# Redesigning a minibinder for a BlaI/MecI/CopY family regulator, mutation by mutation

The target is a bacterial BlaI/MecI/CopY family transcriptional regulator, possibly one domain of it: MARPEIRLHEGELNVMELLWANKVLAARDISKIIKEYIGWEKNTTYTVIKRLIDKGAIKREDPGFLCRAAISKRTVQNIETKALLDKLYNGSLSTFLADYLKNQDLNRAEILELERILSEQRF

The starting design, a 69-residue minibinder: SPTQEEVNALIARWYSDDQLRRMADVLSRKGPDASPNAKALVRVIRRELARRAKRRALLRRYAGPDFQD

Co-folded model of the target and the binder:
Amino acid sequence: MARPEIRLHEGELNVMELLWANKVLAARDISKIIKEYIGWEKNTTYTVIKRLIDKGAIKREDPGFLCRAAISKRTVQNIETKALLDKLYNGSLSTFLADYLKNQDLNRAEILELERILSEQRF
Amino acid sequence: SPTQEEVNALIARWYSDDQLRRMADVLSRKGPDASPNAKALVRVIRRELARRAKRRALLRRYAGPDFQD
């Protein structure tokens, strides 16, 4: 059963992308990386980490303020896209993108190739 | 309904590097004759691939022996 209703903003996703790429990071290391990656000061990053813990997206382990992702990238992807697309395309990202691509002035062979790529397992 | 930018960001964020490179190749085949929308999607894809490469480099630098590619 999917975790309900964890909605993440772009800044929060940047933090989560670090944890999906690396199993465990100390909050101080997240802060150093995020400063160089998107320019946030330490206090901003710690505020976001604490909000992600409160939302259930990060699990904190002590001592050391170690952070792990508590939700998968696929779960977040499904929540983010389904709310946006659900009413139009029965929640199917691939169906929506296939229709979107038909409007890009592509020939049928190109459309079929893109549809095949989009239908492959993302993880 | 979602804007073109929202759709392009969705595509770029949620697919693998290999899928993104292959999509960019298909979208780029017409070169100058590609539609403005196809060109915009290619630019967003390439920007995201560059962002991912930067993120991996930073993880190698700061996460050290715990980093997995």
């Amino acid at each position: 059963m999917a975790r309900p209703e964890i909605r993440l903003h772009e800044g929060e996703l940047n933090v989560m992308e670090l944890l999906w790429a690396n199993k465990v990071l100390a909050a101080r290391d997240i802060s150093k990386i995020i400063k160089e990656y998107i320019g946030w000061e330490k206090n901003t990053t710690y505020t976001v980490i604490k909000r992600l813990i409160d939302k259930g997206a990060i699990k904190r382990e002590d001592p050391g303020f170690l952070c792990r992702a508590a939700i998968s990238k696929r779960t977040v992807q499904n929540i983010e896209t389904k709310a946006l697309l659900d009413k139009l395309y029965n929640g199917s990202l691939s169906t929506f993108l296939a229709d979107y691509l038909k409007n890009q002035d592509l020939n049928r062979a190109e459309i079929l190739e893109l549809e095949r790529i989009l239908s492959e397992q993302r993880f | 309904s979602p804007t073109q930018e929202e759709v392009n960001a969705l595509i770029a964020r949620w697919y693998s590097d290999d899928q993104l490179r292959r999509m960019a190749d298909v979208l780029s085949r017409k070169g100058p004759d590609a539609s403005p929308n196809a060109k915009a999607l290619v630019r967003v894809i390439r920007r995201e691939l560059a962002r991912r490469a930067k993120r991996r480099a930073l993880l190698r630098r700061y996460a050290g022996p715990d980093f997995q590619d």

Every structure and outcome below is a computer prediction; none of it was measured in an assay.

## N37S/R55S

What happens when two polar side chains on binder helix 3 are cut down to serine? Asn37 packs against target Gln104. Arg55 lies along target Glu17, Leu18 and Tyr37, with a salt bridge to Glu17 and a hydrogen bond to Tyr37.

Prediction: the mutant is expected to be a weaker binder than the starting design, which stays the current lead. Neither new serine is placed reliably in the model. A likely reason is that serine, short and uncharged, cannot replace arginine's salt bridge, though the pair doesn't show which mutation matters more.

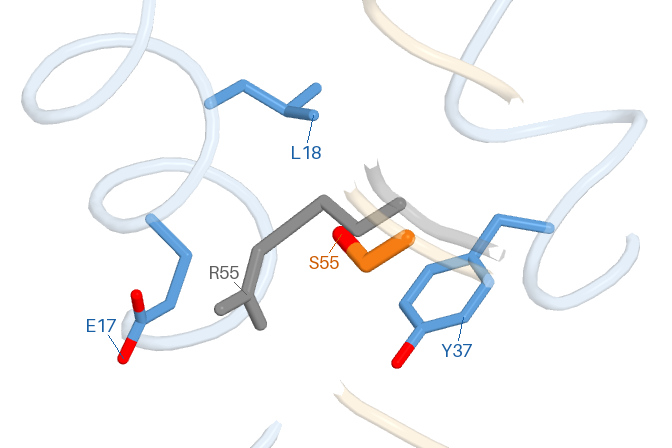
R55S in close-up, old side chain gray and new one orange, with target residues Glu17, Leu18 and Tyr37 in blue. Here and below, any dashes link polar atoms that lie close in one sampled model; the text follows the consensus of the predictions, so the two can differ.

## R13Y/K30E

Can two positive charges be given up? On helix 1, Arg13 packs on target Leu13 and forms a salt bridge with Glu17. On helix 2, Lys30 sits loosely near Asp105, Leu106, Asn107 and Glu110.

Prediction: affinity is about level with the current lead, which is kept. Tyr13 still packs on Leu13, and its backbone hydrogen-bonds to Gln77. Glu30 now sits near Glu110, a like charge. These contacts don't explain why the lost charges cost so little.

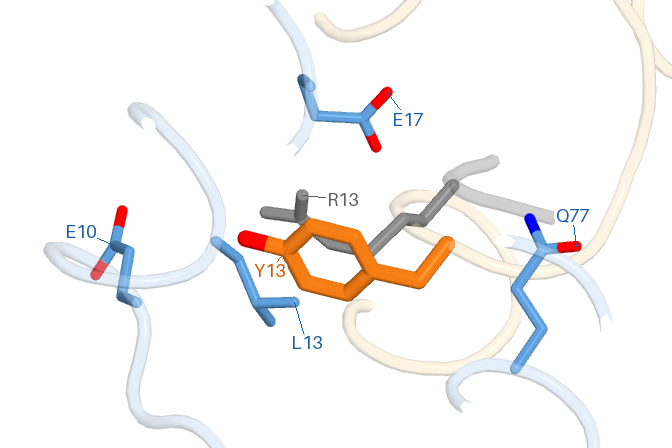
R13Y in close-up, with target residues Glu10, Leu13, Glu17 and Gln77.

## L59F

Does a bigger, aromatic side chain suit the far end of helix 3? Leu59 packs on target Leu18, Asn22 and Leu25.

Prediction: no clear change in binding, so the current lead stays. Phe59 keeps Leu18 and Asn22, drops Leu25, and picks up Ala21 and Ile33. One nonpolar contact set probably stands in for another. Elsewhere, Arg13 loses its salt bridge with Glu17 in the model.

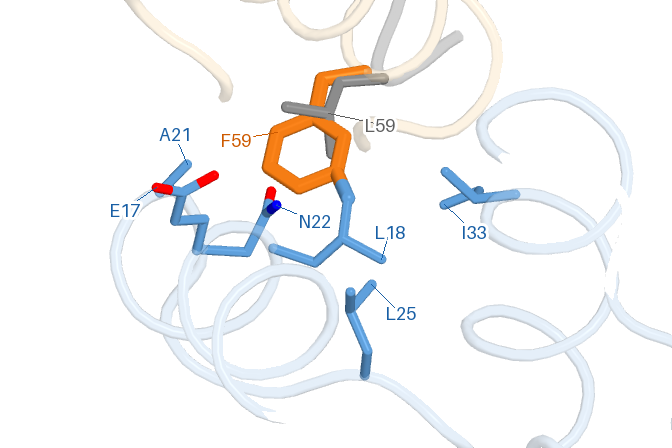
L59F in close-up, with target residues Leu18, Ala21, Asn22, Leu25 and Ile33 among those drawn.

## L10F

The same swap, leucine to phenylalanine, can be asked of helix 1. Leu10 packs on target Thr81 alone. What would a ring do here?

Prediction: the mutation is predicted to boost binding by a large margin, and L10F is carried forward in the new lead. Phe10 packs on Leu84 as well as Thr81. The larger nonpolar side chain probably covers more of the target's greasy surface. Nearby, Trp14 gains packing on Leu13, and the Tyr15 side chain gains a hydrogen bond to the backbone of Leu118.

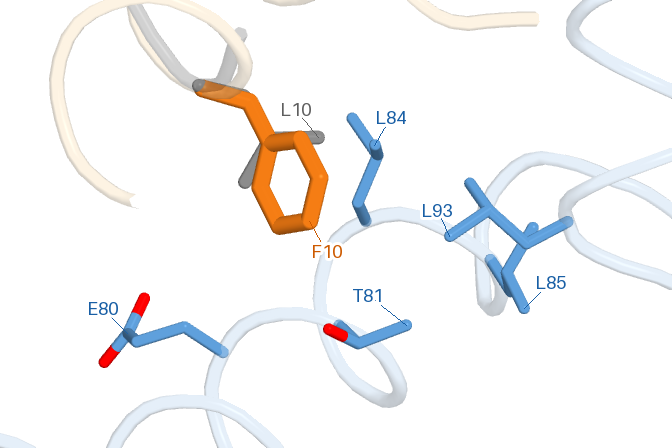
L10F in close-up, with target residues Glu80, Thr81, Leu84, Leu85 and Leu93.

## E6A/R22H

Are these two salt bridges worth keeping? Glu6 on helix 1 pairs with target Lys87. Arg22 on helix 2 pairs with Glu120 and packs on Ile117.

Prediction: the double mutant comes out plainly ahead, and both mutations join L10F in the current lead. Ala6 has no lasting contact with the target, and His22 keeps only the packing on Ile117. Val7 gains Tyr89, Phe10 gains Glu80 and Tyr15 gains Gln121, while Pro2 loses its packing. The contacts don't settle why losing two salt bridges helps, nor which mutation deserves the credit.

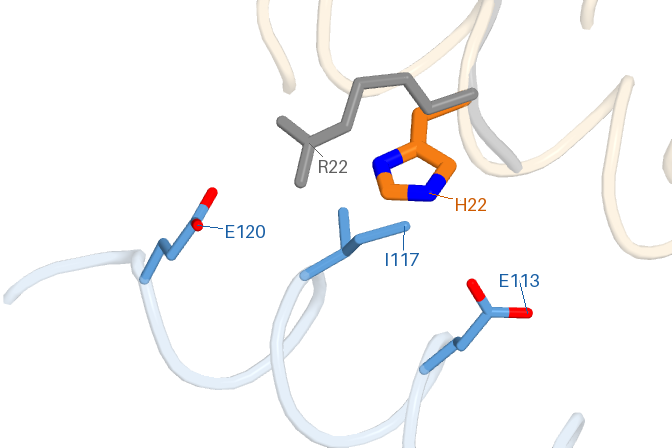
R22H in close-up, with target residues Glu113, Ile117 and Glu120.

## S35H

How much room is there in the loop before helix 3? The Ser35 side chain hydrogen-bonds to the backbone of target Gln104.

Prediction: affinity falls far below that of the current lead, which is unchanged. His35 loses the bond and only brushes Asn103. On helix 1, Val7 loses Tyr89, and Ile11 loses Tyr100 and Leu118. Histidine is much bulkier than serine, so it may disturb how the binder settles here.

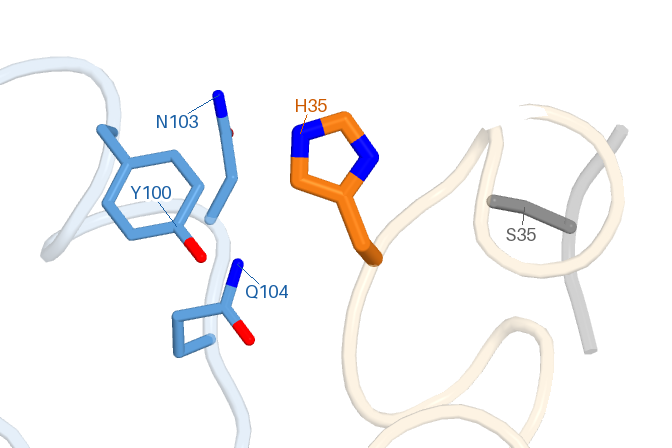
S35H in close-up, the old binder laid onto the new pose, with target residues Tyr100, Asn103 and Gln104.

## L41Q/A63G

Both changes are on helix 3. Can a polar side chain face target Tyr100, and does a lost methyl group matter? Leu41 packs on Tyr100, while Ala63 makes only slight contact with Asn22 and Leu25.

Prediction: the mutant is about even with the current lead, which stays in place. Gln41 hydrogen-bonds to Tyr100, and Gly63 touches its neighbors as lightly as alanine did. Tyrosine has both a ring and a hydroxyl, which may be why it accepts either kind of partner at position 41.

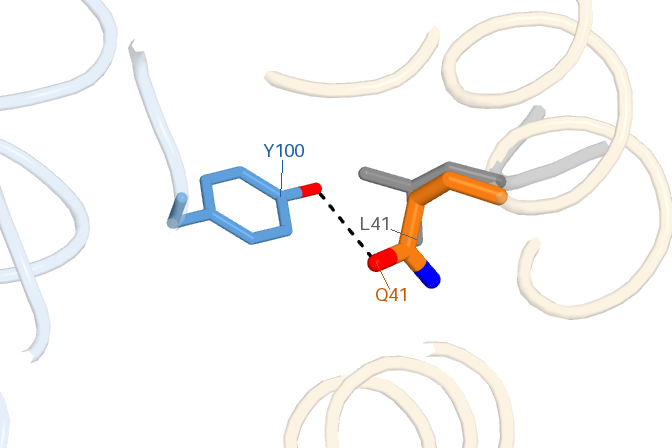
L41Q in close-up, with target residue Tyr100.

## E48S/A63G

What if a misplaced charge is removed? Glu48, on helix 3, sits near target Glu17, negative beside negative. A63G is again the second mutation, beside Asn22 and Leu25.

Prediction: binding strength is essentially unchanged, and the current lead is kept. Ser48 has no stable target contact, and Gly63 still makes only light ones. Removing the like charge might be expected to help, so the repulsion was perhaps weak. The model also loses the hydrogen bond from Ala38's backbone to Gln104.

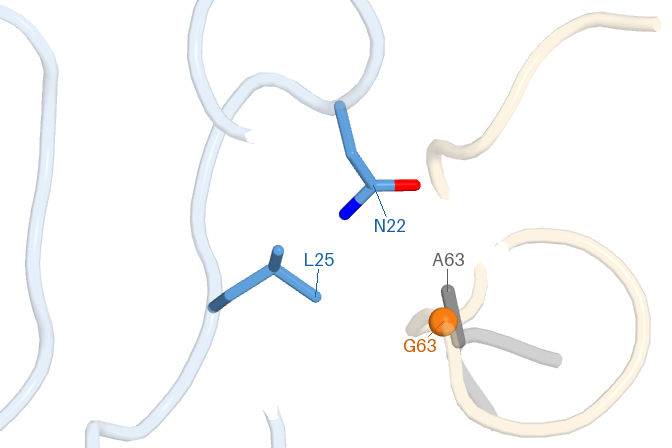
A63G in close-up, with target residues Asn22 and Leu25.

## M23I/D25E

Does the shape of a nonpolar side chain matter in the middle of helix 2? Met23 packs on target Leu114, Ile117 and Leu118. Asp25 has no steady partner.

Prediction: this mutant is predicted to bind about as well as the current lead, which remains. Ile23 keeps Leu114 and Ile117 but loses Leu118; Glu25 ends up near Glu113, a like charge. Isoleucine is still nonpolar, which probably preserves most of the packing.

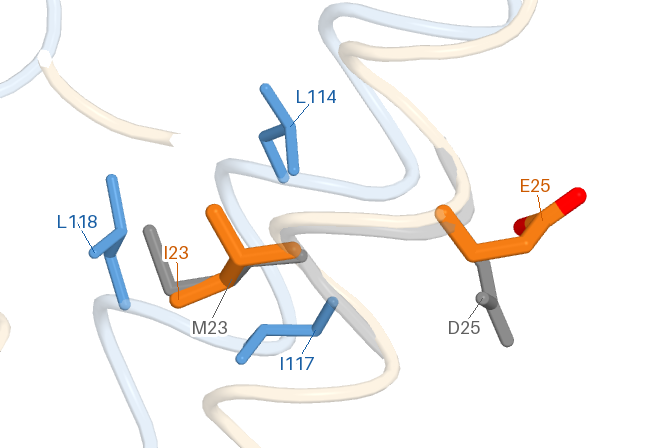
M23I/D25E in close-up, with target residues Leu114, Ile117 and Leu118.

## K54P/L58F

Two neighbors one turn apart on helix 3 change together. The Lys54 side chain hydrogen-bonds to the backbone of target Glu36 and packs on Tyr37. Leu58 packs on Ile33, Glu36 and Tyr37. Will proline and phenylalanine do?

Prediction: the mutant is expected to be a much weaker binder, and the current lead stands. The model can't settle either new side chain against the target. Proline disrupts helices, a likely cause, but the part played by L58F can't be separated out.

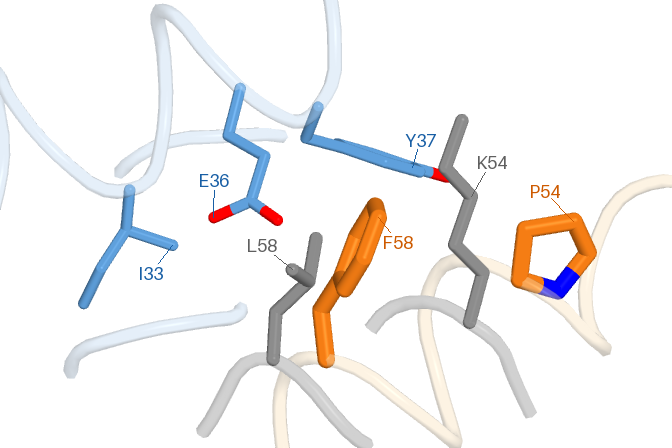
L58F and K54P in close-up, with target residues Ile33, Glu36 and Tyr37.

## F10Y

What does one added hydroxyl do at position 10? In the current lead, Phe10 packs on target Glu80, Thr81 and Leu84.

Prediction: the mutation is predicted to diminish binding, so phenylalanine stays. Tyr10 gains a hydrogen bond to Thr81 and keeps Thr81 and Leu84 packing, but loses Glu80. Trp14's backbone hydrogen bond to Gln77 goes too. The polar hydroxyl probably suits this largely nonpolar contact less well, and the new bond doesn't make up for it.

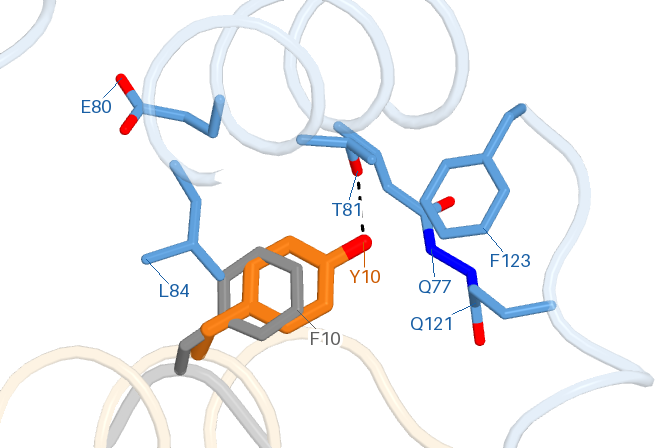
F10Y in close-up, with target residues Gln77, Glu80, Thr81 and Leu84 among those drawn.

## R55L/R61Y

Can helix 3 trade charge for bulk? Arg55 packs on target Glu17, Leu18 and Tyr37, bridging to Glu17 and hydrogen-bonding to Tyr37. Arg61 forms a salt bridge with Glu36.

Prediction: the mutant comes out behind the current lead, which is retained. Leu55 keeps all the packing but neither polar bond, and Tyr61 finds no steady contact. Losing two positive charges beside acidic residues is the likely cost, shared between the mutations.

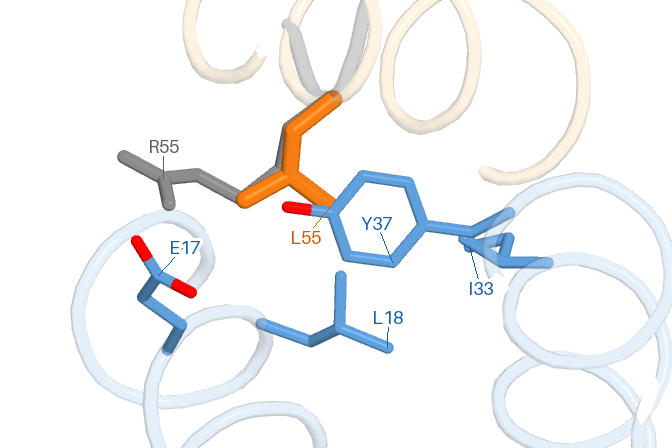
R55L in close-up, with target residues Glu17, Leu18, Ile33 and Tyr37.

## R13K/K54V

Is any positive charge good enough at position 13, and is lysine needed at 54? Arg13 packs on target Leu13 and has salt bridges with Glu10 and Glu17. Lys54 bonds to the backbone of Glu36 and packs on Tyr37.

Prediction: affinity is lower than the current lead's, and neither mutation is kept. Lys13 holds on to Leu13 but not the salt bridges; Val54 keeps Tyr37 but, being nonpolar, cannot make the hydrogen bond. Those lost polar contacts probably matter, in unknown shares.

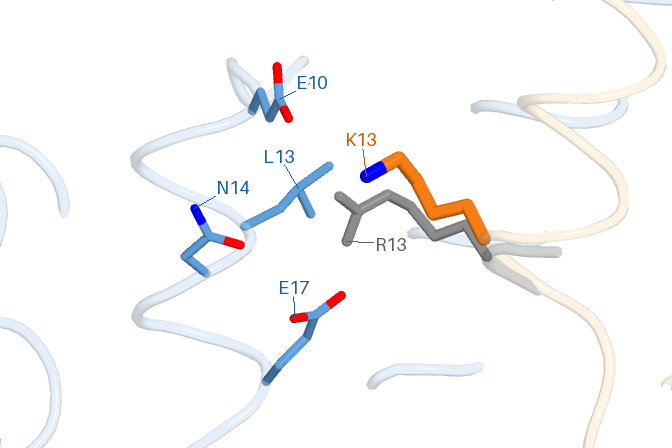
R13K in close-up, with target residues Glu10, Leu13, Asn14 and Glu17.

## K30N/L58V

What if one side chain loses its charge and another some of its length? Lys30 now forms a salt bridge with target Glu110 and a hydrogen bond to the backbone of Asp105. Leu58 packs on Ile33, Glu36 and Tyr37.

Prediction: the double mutant is expected to bind more weakly, leaving the current lead as it was. Asn30 only grazes Glu110. Val58 touches the same three residues, though its smaller side chain may fill the space less fully. The pair leaves the blame unassigned.

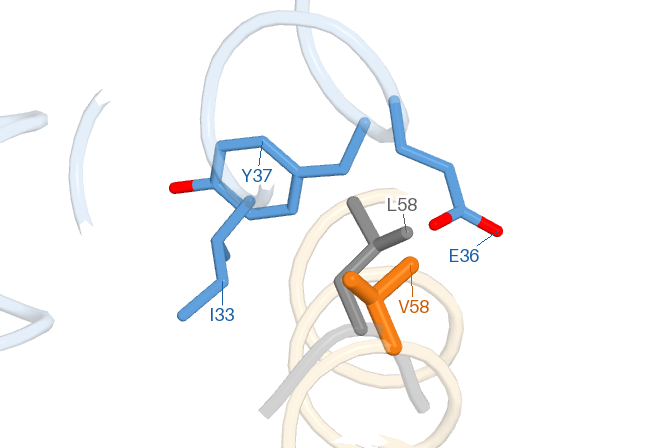
L58V in close-up, with target residues Ile33, Glu36 and Tyr37.

## M23I

How does M23I behave without D25E? Met23 again packs on target Leu114, Ile117 and Leu118.

Prediction: there is no clear difference from the current lead, which keeps its methionine. Ile23 again gives up Leu118 while holding Leu114 and Ile117, and His22 gains contact with Glu113. Either nonpolar side chain seems to serve.

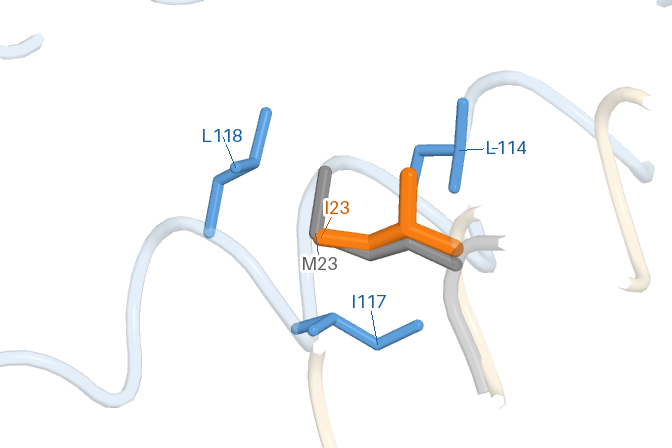
M23I alone in close-up, with target residues Leu114, Ile117 and Leu118.

## R51L

Does Arg51, on helix 3, need its charge? It hydrogen-bonds to target Asn14 and Tyr37, forms a salt bridge with Glu17 and packs on Tyr37.

Prediction: the mutant roughly ties with the current lead, which stays. Leu51 retains only the packing on Tyr37. That nonpolar contact may offset the lost polar ones.

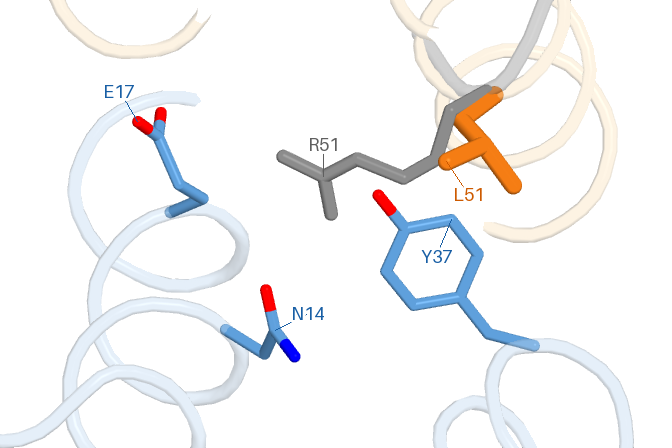
R51L in close-up, with target residues Asn14, Glu17 and Tyr37.

## Y15F/H22R

What if Tyr15 loses its hydroxyl while arginine returns at position 22? Tyr15, in the loop after helix 1, packs on target Leu118 and Gln121, and its side chain bonds to the backbone of Leu118. His22 packs on Ile117.

Prediction: binding is again too close to the current lead to call, and nothing changes. Phe15 keeps the packing without the hydrogen bond, and Arg22 regains its salt bridge with Glu120. The loss and the gain may cancel, but the pair can't show that.

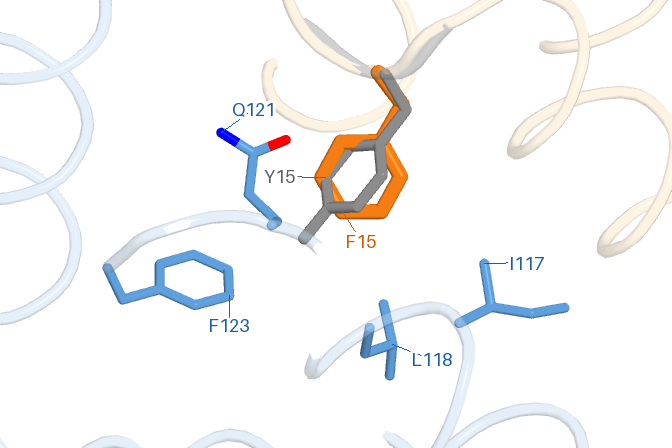
Y15F in close-up, with target residues Ile117, Leu118, Gln121 and Phe123.

## The overall best

The last lead standing carries L10F/E6A/R22H, and its predicted affinity is far higher than the starting design's: SPTQEAVNAFIARWYSDDQLRHMADVLSRKGPDASPNAKALVRVIRRELARRAKRRALLRRYAGPDFQD

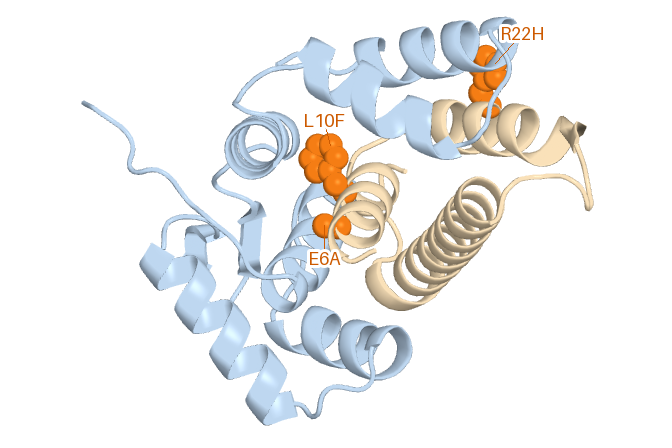
The whole final complex, target pale blue and binder pale orange, with the side chains that differ from the start, at positions 6, 10 and 22, as orange spheres.

## What this target wants from a binder

The predictions favor a large, purely nonpolar ring at position 10, against target Thr81 and Leu84: phenylalanine comes out ahead of both leucine and tyrosine, each compared on its own. They also favor a small residue at 35, near Gln104, where histidine alone is very costly.

On helix 3, the target's Glu17, Glu36 and Tyr37 seem to want positive charge with some packing. Arg55 is the best supported case, since both replacements come out behind, though each had a partner mutation. Lys54 and Leu58 look worth keeping on similar, shared evidence, and proline is best avoided within this helix.

Not every contact is critical. Position 23 accepts methionine or isoleucine, and Arg51 can become leucine with no clear loss. Leu59 also tolerated phenylalanine, though only in the starting design. Position 13 remains open, because its two replacements gave different results alongside different partners. Salt bridges at 6 and 22 are not essential in the predictions, but the gain from removing them belongs to the pair.